# Fitting an antibody to a helical patch bordered by charges

How can a binder cover exposed hydrophobic side chains while satisfying the charges beside them? That problem is posed by a largely helical site on the camelid protein Connector enhancer of kinase suppressor of ras 3-like, where tyrosine, phenylalanine, leucine and valine lie among glutamates and arginines.

The target sequence, possibly a single domain, is: MAQSFRLFQGDPTVTSSPTEVRAWIEELDYSFLVYGEKFERAEINGEKLHDITRQKLNELGIIRTDHQDIILKAVANIYKKNKVEQQAMQREDQCVRISK

The starting binder is an antibody Fv, with heavy and light variable domains: VH: QVQLPESGPRLVKPSETLSLTCSVSGESISNSNNYWTWIRQHPGKGLEWIGNINHSGTTNYSPSLKTRLTISIDTSKNQFYLRLNSATAADTAVYYCARNLYYRSRNTTLPLGIDVWGQGTTVTVSS VL: DIVMTQSPLSLPVTPGEPASISCRSSQSLLKFDVLNMLDWYLQKPGQSPQLLIYLGEVRGSGVPDRFSGSGSGTYFTLKISRVEAEDVGVYYCMQLLQTPYTFGQGTKVEIK

A model of the two together, with the target as the first chain:
């Protein structure tokens, strides 16, 4: 499609495409509509997004520190949710082994 | 892919009503992220925005045409329409229908560009 | 109505060289103090217009990297870093800040 408005989707995962990452960035805030193309052209997929740094954001041309803070916090929230889910799964595995 | 063919009479007599149909294919006209748009181009001239309509029937009209202009939508036929009363020679133009994408969030809507255009249809207003 | 004024109105170009088109609005096109509500379109000979740039600087889908948009407020520039033969046509800027949305008068780009 010439211009594809993204369908709703959850947080990016490590397998998210650059297009899916672009959609997520643009949904964070309307002022980020000008940043989506920068992420997609740099081929920032879910794996690269999870490791994104302030330095990388500067290299992409996202130089406003308040915008960088919003993006970095949003990425950190994704990672935080994944860690909680991992810990819950590990506890369930331990309970199964103990009961045997 | 989305396509927007225009159709309607190519010759309109002065004082009569200019009526055009845009048939939307490849997408539902009820998509809330779009405004369905009419734009015209006079012979040898630039582009003029006429007006638009969204899925719920909300319209915006060019003030210079507003008193003669009706834009309407029929979601069951996946079509939207242009009606311009009391045509004059000044209404002779190529007429385009087009899709204007919009960003939507809970508290903000913004136009994102007119990314799909019909092929255009020439309407001549002449006796 | 917001008046959009393009310069130049005619732009002869040599393939491989850069080209630049400017667009000035009669009032600021900033929305929410951050978004420039300005598009660029190309109408190739015998064709419908096609979107090049929206929000002043974002390329439309499939638009080559040689096209870039810049500027803010009342003054905007479209640049073609290396003109190709298929870039000939009429370029229009358009404001989408408020209805009626209005176009510039067009810039005709042609091979000299």
């Amino acid at each position: 499609m010439a211009q594809s408005f993204r369908l709703f989707q959850g947080d990016p995962t490590v397998t998210s495409s650059p297009t899916e990452v672009r959609a997520w960035i643009e949904e964070l805030d309307y002022s980020f509509l000008v940043y989506g193309e920068k992420f997609e052209r740099a081929e920032i997929n879910g794996e690269k997004l999870h490791d994104i740094t302030r330095q990388k954001l500067n290299e992409l041309g996202i130089i406003r520190t308040d915008h960088q803070d919003i993006i970095l916090k949003a990425v950190a929230n994704i990672y935080k949710k994944n860690k909680v889910e991992q810990q819950a799964m590990q506890r369930e595995d331990q309970c199964v082994r103990i009961s045997k | 892919q989305v396509q927007l063919p225009e159709s309607g009479p190519r010759l309109v007599k002065p004082s009569e009503t200019l009526s055009l149909t845009c048939s939307v294919s490849g997408e539902s006209i009820s998509n809330s992220n779009n405004y369905w748009t009419w734009i015209r181009q006079h012979p040898g001239k630039g582009l003029e925005w006429i007006g638009n309509i969204n899925h719920s029937g909300t319209t915006n009209y060019s003030p210079s045409l507003k008193t003669r202009l009706t834009i309407s939508i029929d979601t069951s036929k996946n079509q939207f329409y242009l009606r311009l009363n009391s045509a004059t020679a000044a209404d002779t133009a190529v007429y385009y229908c087009a899709r204007n994408l919009y960003y939507r969030s809970r508290n903000t809507t913004l136009p994102l560009g007119i990314d799909v255009w019909g092929q255009g249809t020439t309407v001549t207003v002449s006796s | 109505d917001i008046v959009m004024t393009q310069s130049p109105l005619s732009l002869p170009v040599t393939p491989g060289e850069p080209a630049s088109i400017s667009c000035r609005s009669s009032q600021s096109l900033l929305k929410f103090d951050v978004l420039n509500m300005l598009d660029w379109y190309l109408q190739k000979p015998g064709q419908s217009p096609q979107l090049l740039i929206y929000l002043g600087e974002v390329r439309g889908s499939g638009v080559p990297d040689r096209f870039s948009g810049s500027g803010s407020g009342t003054y905007f520039t479209l640049k073609i870093s290396r003109v190709e033969a298929e870039d000939v046509g009429v370029y229009y800027c358009m404001q989408l800040l408020q209805t009626p949305y209005t176009f510039g008068q067009g810039t005709k780009v042609e091979i000299k």

Residues are numbered sequentially along each chain, and binder residues are marked heavy or light. All structures here are predictions, and every verdict on binding is computed from them rather than measured. Each mutant is compared with its parent, the best design so far.

## Light glutamate 57 to glutamine

Light Glu57, in CDR-L2, rests against target Val34. What happens when its carboxylate becomes an amide?

The predicted effect is positive, and this mutant becomes the parent. Light Gln57 keeps the contact, while light Val34 takes over from light Leu35 against target Tyr30. A neutral amide is probably easier than a charge to shield from water beside a hydrocarbon.

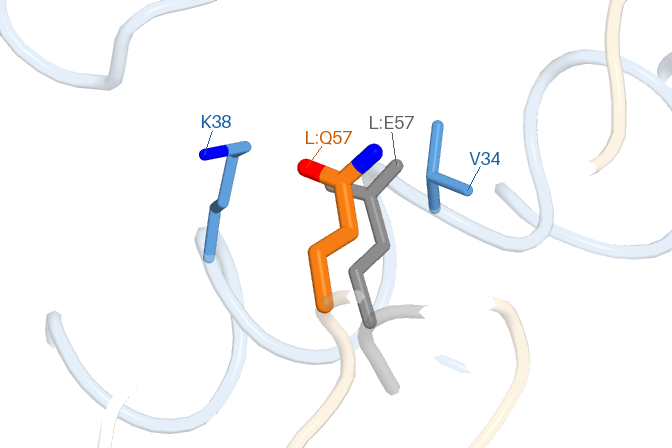
Light glutamate 57 to glutamine, with the old side chain gray, the new one orange, and target Val34 and Lys38 blue. Dashes in these pictures mark polar contacts in a single prediction; the text counts only contacts that most of the models share.

## Heavy tyrosine 103 to glutamine, heavy arginine 104 to histidine, light valine 58 to histidine

In CDR-H3, heavy Tyr103 contacts target Phe5, Tyr30 and Leu33 and hydrogen bonds to the backbone of target Glu26, while heavy Arg104 grazes target Glu27. Light Val58, in CDR-L2, lies against target Val34 and Glu37. How do the three substitutions fare together?

The mutant scores far below the parent, and the model cannot place it reliably. Losing the aromatic ring is a plausible cause, but the three effects cannot be separated.

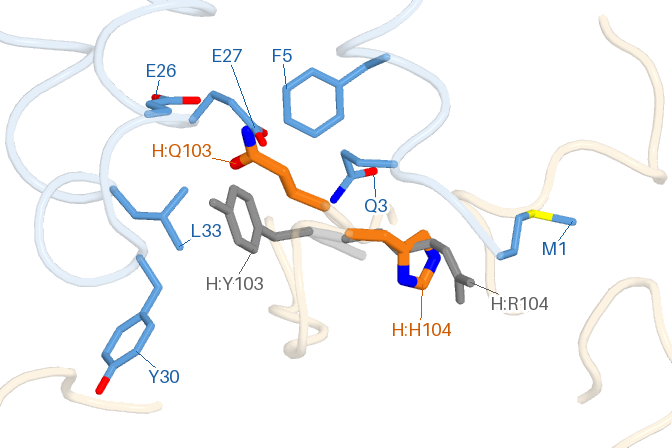
Heavy tyrosine 103 to glutamine and arginine 104 to histidine, overlaid on the parent's pose near target Phe5, Glu26, Glu27, Tyr30 and Leu33.

## Light leucine 35 to phenylalanine

Light Leu35, in CDR-L1, only brushes target Tyr30, Ser31, Leu33 and Val34. What does an aromatic ring do here?

Predicted binding is much weaker, with no dependable arrangement of the complex, so leucine stays. Loose contact need not mean spare room, and a rigid ring may not fit this space.

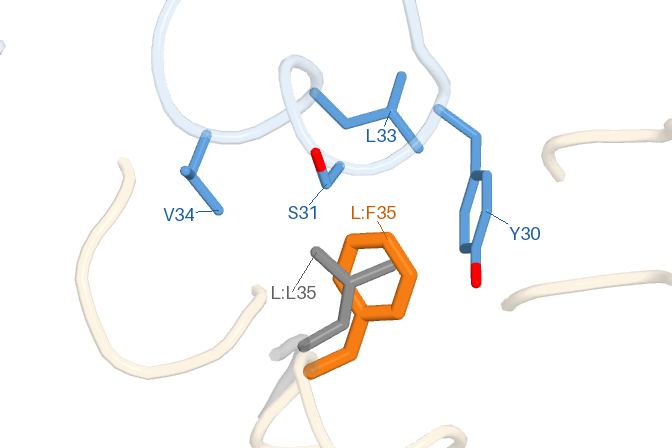
Light leucine 35 to phenylalanine, with target Tyr30, Ser31, Leu33 and Val34.

## Light valine 58 to leucine

Light Val58 sits against target Val34 and Glu37. How does the site respond to one more carbon and a shifted branch point?

The calculation strongly disfavors the substitution, and it is dropped. The binding geometry becomes uncertain, perhaps because the gap between loop and helix only admits something as compact as valine.

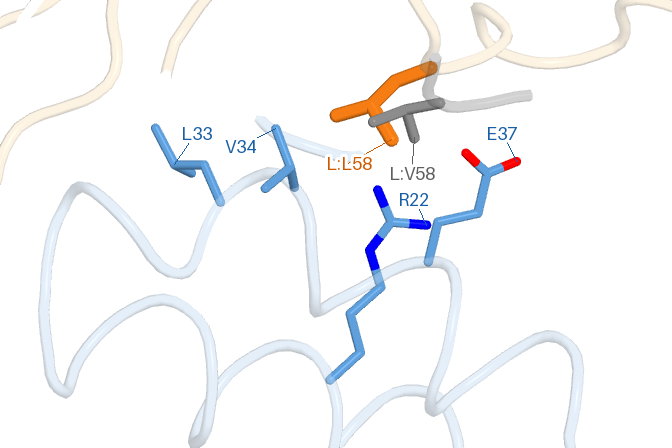
Light valine 58 to leucine, with target Arg22, Leu33, Val34 and Glu37.

## Heavy leucine 110 to tyrosine

Heavy Leu110, in CDR-H3, makes glancing contact with target Tyr30 and Leu33. What follows from giving it a ring and a hydroxyl?

By the model, this mutant is far less likely to bind, and the parent stands. No trustworthy contacts are available to explain why, though tyrosine could crowd the interface or reshape the loop.

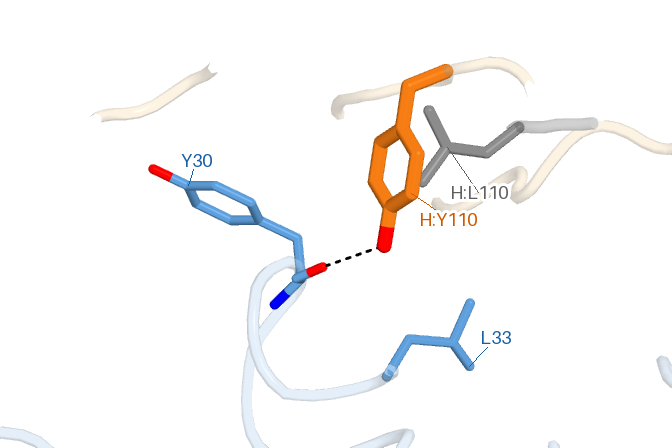
Heavy leucine 110 to tyrosine, with target Tyr30 and Leu33.

## Light leucine 55 to glutamine

Light Leu55, in CDR-L2, covers target Leu33 and Val34. How does a polar side chain of similar size compare?

The predicted effect is strongly negative, and no convincing complex emerges, so leucine is kept. An amide facing these aliphatic side chains would probably give up hydrogen bonds to water without finding replacements.

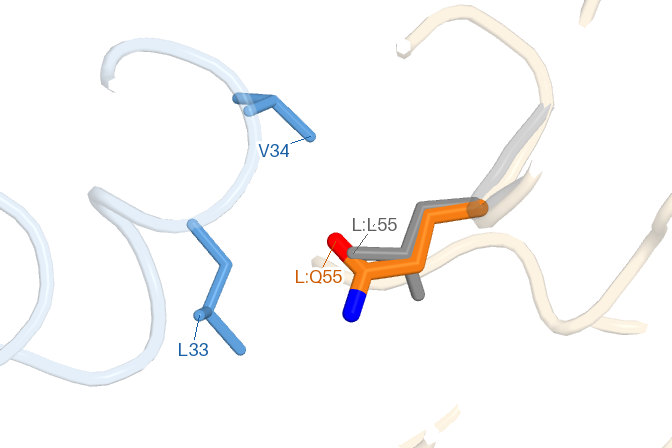
Light leucine 55 to glutamine, overlaid on the parent's pose beside target Leu33 and Val34.

## Light valine 58 to tryptophan

What if light Val58, still against target Val34 and Glu37, gives way to a broad indole ring?

This mutant scores far below the parent and is set aside. Its placement is unreliable, but together with the leucine result it suggests a size limit at this position.

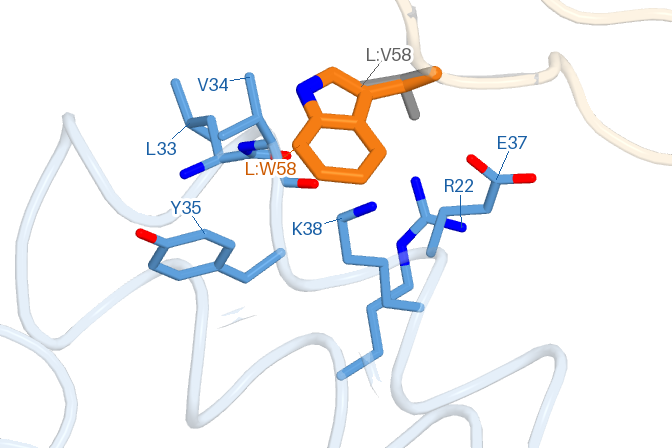
Light valine 58 to tryptophan, overlaid on the parent's pose near target Arg22, Val34, Glu37 and Lys38.

## Light lysine 31 to phenylalanine

Light Lys31, in CDR-L1, has no consistent contact with the target. Does exchanging its flexible, charged chain for a ring matter?

Predicted binding is stronger, and the substitution is carried forward. Light Phe31 now meets target Tyr30. The binder shifts, bringing heavy Leu110 against target Leu33 and returning light Leu35 to target Tyr30 in place of light Val34. The gain probably comes from covering more of the tyrosine, though the repositioning may contribute.

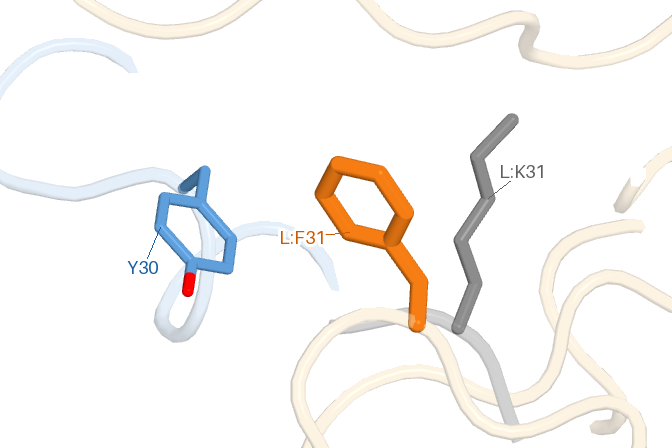
Light lysine 31 to phenylalanine, with target Tyr30.

## Heavy glycine 26 to isoleucine, light arginine 59 to tyrosine, light serine 61 to tryptophan

Light Arg59, in CDR-L2, forms a salt bridge and a backbone hydrogen bond with target Glu37, and also lies against the similarly charged target Arg41. Neither heavy Gly26 in CDR-H1 nor light Ser61 in CDR-L2 steadily touches the target. What do three bulky, uncharged replacements do?

They are heavily disfavored by the calculation, and none is kept. The model finds no clear way to seat the mutant. The missing salt bridge, added bulk or altered loop shapes could each contribute.

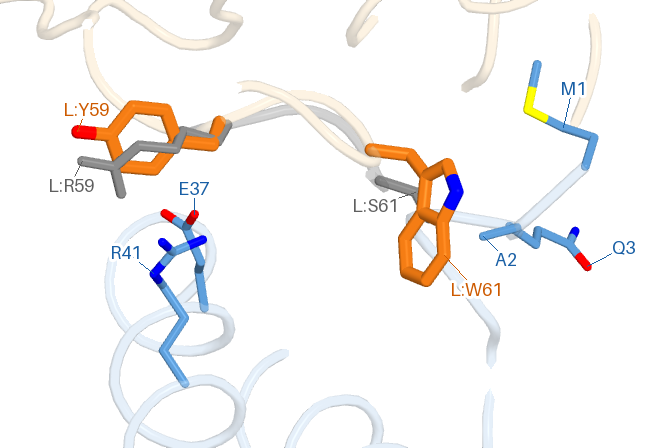
Light arginine 59 to tyrosine and serine 61 to tryptophan, with target Met1, Ala2, Gln3, Glu37 and Arg41.

## Light arginine 59 to isoleucine

Light Arg59 faces both attraction to target Glu37 and repulsion from target Arg41. What is the balance when a branched hydrocarbon removes both?

The predicted effect is negative, leaving the parent in place. The binder shifts, and light Ile59 only skims the two residues, with neither salt bridge nor backbone hydrogen bond. Relief from repulsion apparently does not repay those losses.

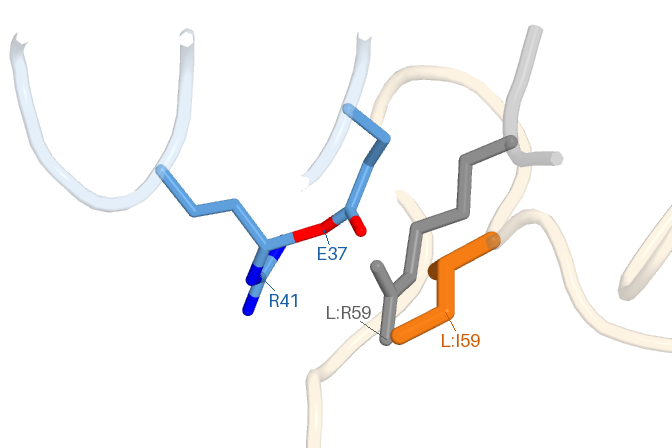
Light arginine 59 to isoleucine, with target Glu37 and Arg41.

## Light arginine 59 to histidine

Suppose light Arg59, paired with target Glu37 and close to target Arg41, instead becomes a small polar ring. How does that compare?

The mutant scores above the parent and replaces it. Light His59 keeps the backbone hydrogen bond and stays against both residues, trading the salt bridge for a hydrogen bond to target Glu37. Histidine is mostly uncharged at neutral pH, so it probably eases the repulsion while retaining polar interactions that isoleucine cannot offer.

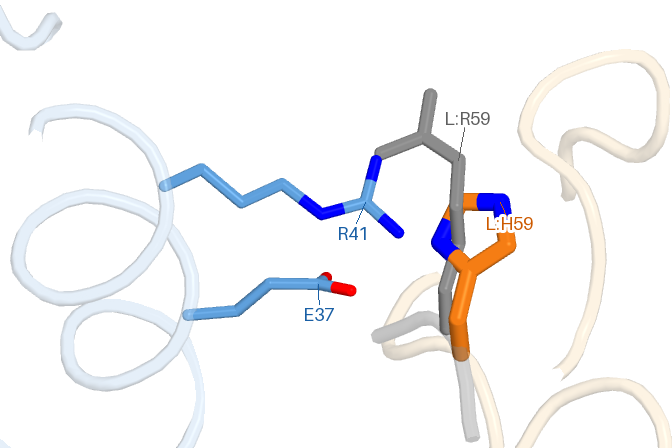
Light arginine 59 to histidine, with target Glu37 and Arg41.

## Heavy tyrosine 103 to tryptophan, light phenylalanine 32 to aspartate, light valine 34 to threonine

Heavy Tyr103 touches target Tyr30 and Leu33 and hydrogen bonds to the backbone of target Glu26. In CDR-L1, light Phe32 contacts target Tyr30, and light Val34 contacts target Ser31. What comes of enlarging the first and making the others polar?

By the model, the mutant is more likely to bind, and all three substitutions enter the parent. Heavy Trp103 preserves the tyrosine's interactions and also reaches target Arg6 and Asp29. Light Asp32 stays against target Tyr30 and adds a hydrogen bond to it, light Thr34 still touches target Ser31, and heavy Leu110 loses its contact with target Leu33. The wider ring and new hydrogen bond may both help, but neither is tested alone.

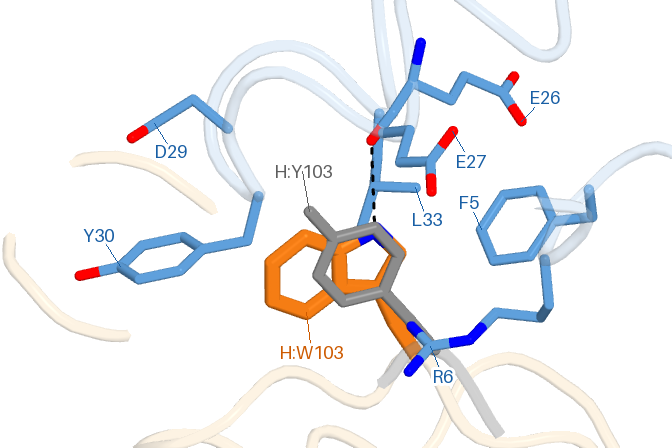
Heavy tyrosine 103 to tryptophan, with target Arg6, Glu26, Asp29, Tyr30 and Leu33.

## Heavy threonine 108 to valine

Heavy Thr108, in CDR-H3, leans on target Tyr30. What happens when a methyl replaces its hydroxyl?

Predicted binding is about the same, and threonine is retained. Valine makes the same contact, suggesting that shape matters more here than the hydroxyl.

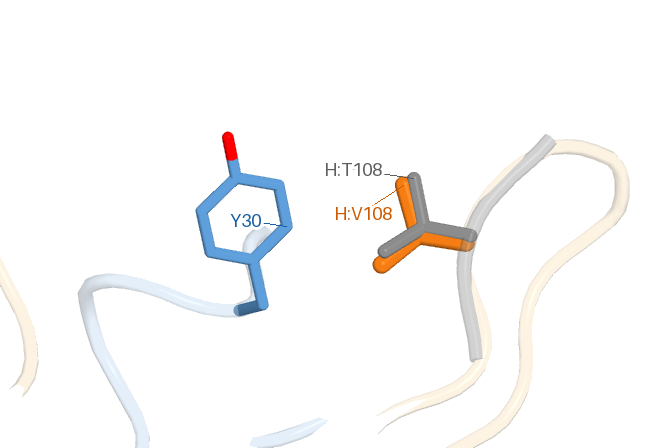
Heavy threonine 108 to valine, with target Tyr30.

## Heavy serine 105 to alanine, heavy leucine 112 to phenylalanine, light leucine 35 to isoleucine

In CDR-H3, heavy Ser105 has no lasting target contact, while heavy Leu112 meets target Phe5 and Leu33. Light Leu35 touches target Tyr30. What is the net effect of changing all three?

The mutant scores roughly level with the parent, which stays. Heavy Ala105 remains uninvolved, heavy Phe112 keeps the leucine's partners, and light Ile35 adds target Ser31 and Val34. As the binder shifts, the backbone of heavy Pro111 gains a hydrogen bond to target Tyr30, but heavy Thr108 and light Asp32 lose their interactions with that tyrosine. Gains and losses may simply cancel.

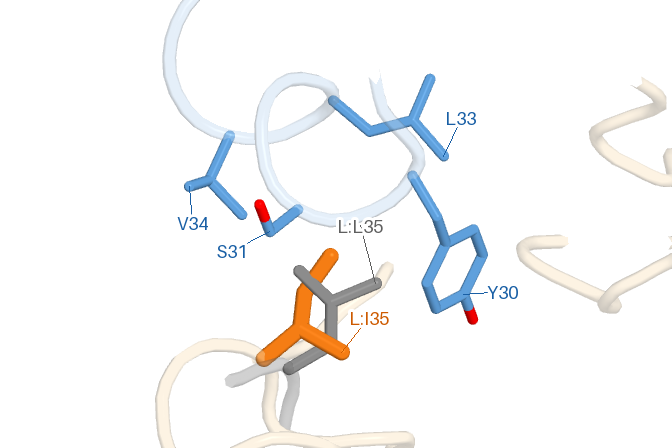
Light leucine 35 to isoleucine, with target Tyr30, Ser31, Leu33 and Val34.

## Light threonine 34 to valine

Light Thr34 rests on target Ser31. Does restoring the original valine change anything?

The predicted effect is neutral, so the parent keeps threonine. Valine touches the same serine. The earlier triple mutant therefore probably owes its gain to heavy Trp103, light Asp32 or both.

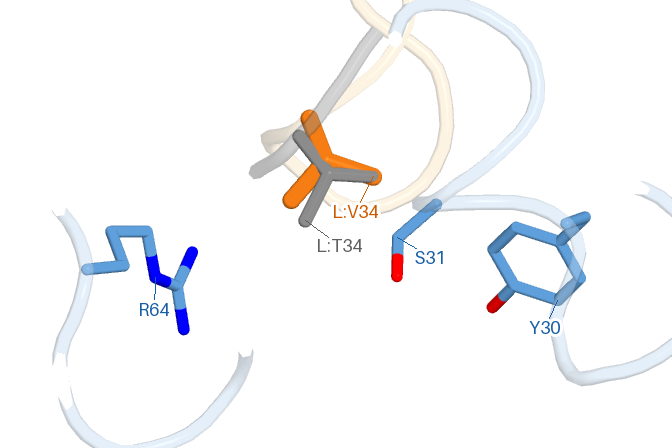
Light threonine 34 to valine, with target Tyr30, Ser31 and Arg64.

## Light leucine 35 to methionine

Light Leu35 lies against target Tyr30. How does a longer, unbranched side chain fare?

Predicted binding is weaker, and the substitution is discarded. Light Met35 touches target Leu33 as well as Tyr30. Elsewhere, target Arg6 gains a salt bridge with heavy Glu27 and a hydrogen bond with heavy Asn34, but comes near the like charge of heavy Arg99. These contacts do not clearly explain the result, although that repulsion or the cost of ordering methionine may contribute.

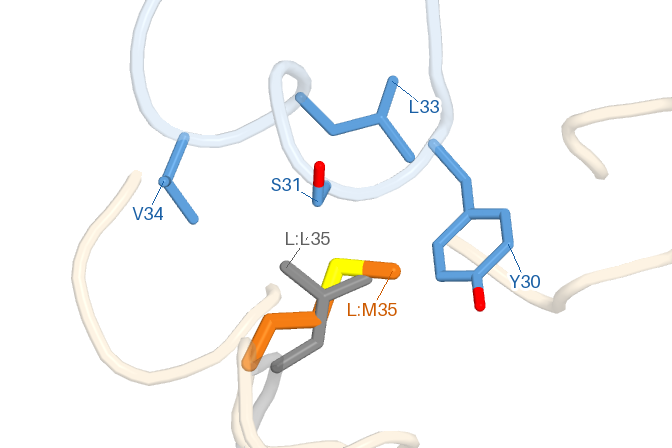
Light leucine 35 to methionine, with target Tyr30, Ser31, Leu33 and Val34.

## What this target wants from a binder

The best design carries heavy Trp103 and light Phe31, Asp32, Thr34, Gln57 and His59. It scores far above the starting design, and its interface is predicted with confidence.

Its sequence is: VH: QVQLPESGPRLVKPSETLSLTCSVSGESISNSNNYWTWIRQHPGKGLEWIGNINHSGTTNYSPSLKTRLTISIDTSKNQFYLRLNSATAADTAVYYCARNLYWRSRNTTLPLGIDVWGQGTTVTVSS VL: DIVMTQSPLSLPVTPGEPASISCRSSQSLLFDDTLNMLDWYLQKPGQSPQLLIYLGQVHGSGVPDRFSGSGSGTYFTLKISRVEAEDVGVYYCMQLLQTPYTFGQGTKVEIK

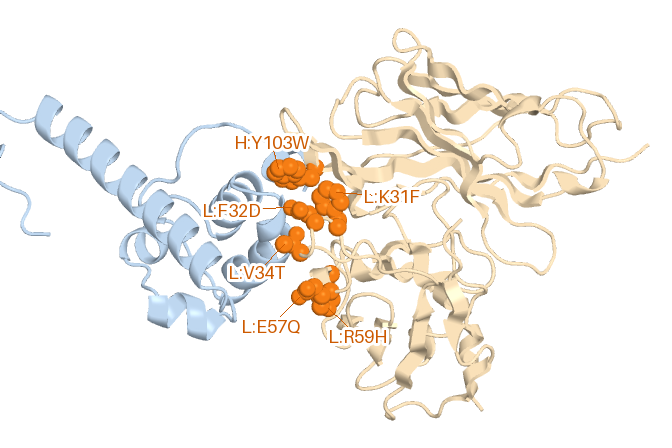
The whole final complex, with the target pale blue, the binder pale orange, and side chains that differ from the start as orange spheres.

The predictions favor surrounding target Tyr30 from both chains. An aromatic ring at light 31 helps, as does the combination of a broad, hydrogen-bonding ring at heavy 103 with an acceptor at light 32. Heavy Thr108, heavy Leu110 and light Leu35 complete the enclosure. Beside it, light Leu55 provides hydrophobic cover for target Leu33 and Val34, and heavy Leu112 for target Phe5 and Leu33. Against target Val34, the calculation prefers compact valine at light 58 and neutral glutamine at light 57.

At the charged border, the predictions favor a polar, largely neutral residue at light 59, where histidine hydrogen bonds to both target Glu37 and Arg41 in the final model. Light Asp65 forms a salt bridge with target Arg41, while light Tyr54 and heavy Asn33 hydrogen bond to target Arg22 and Arg6 respectively, though no mutant tests these three positions.

Threonine and valine score alike at heavy 108 and light 34. The calculation disfavors larger side chains at light 58, phenylalanine or methionine at light 35, tyrosine at heavy 110, glutamine at light 55 and isoleucine at light 59.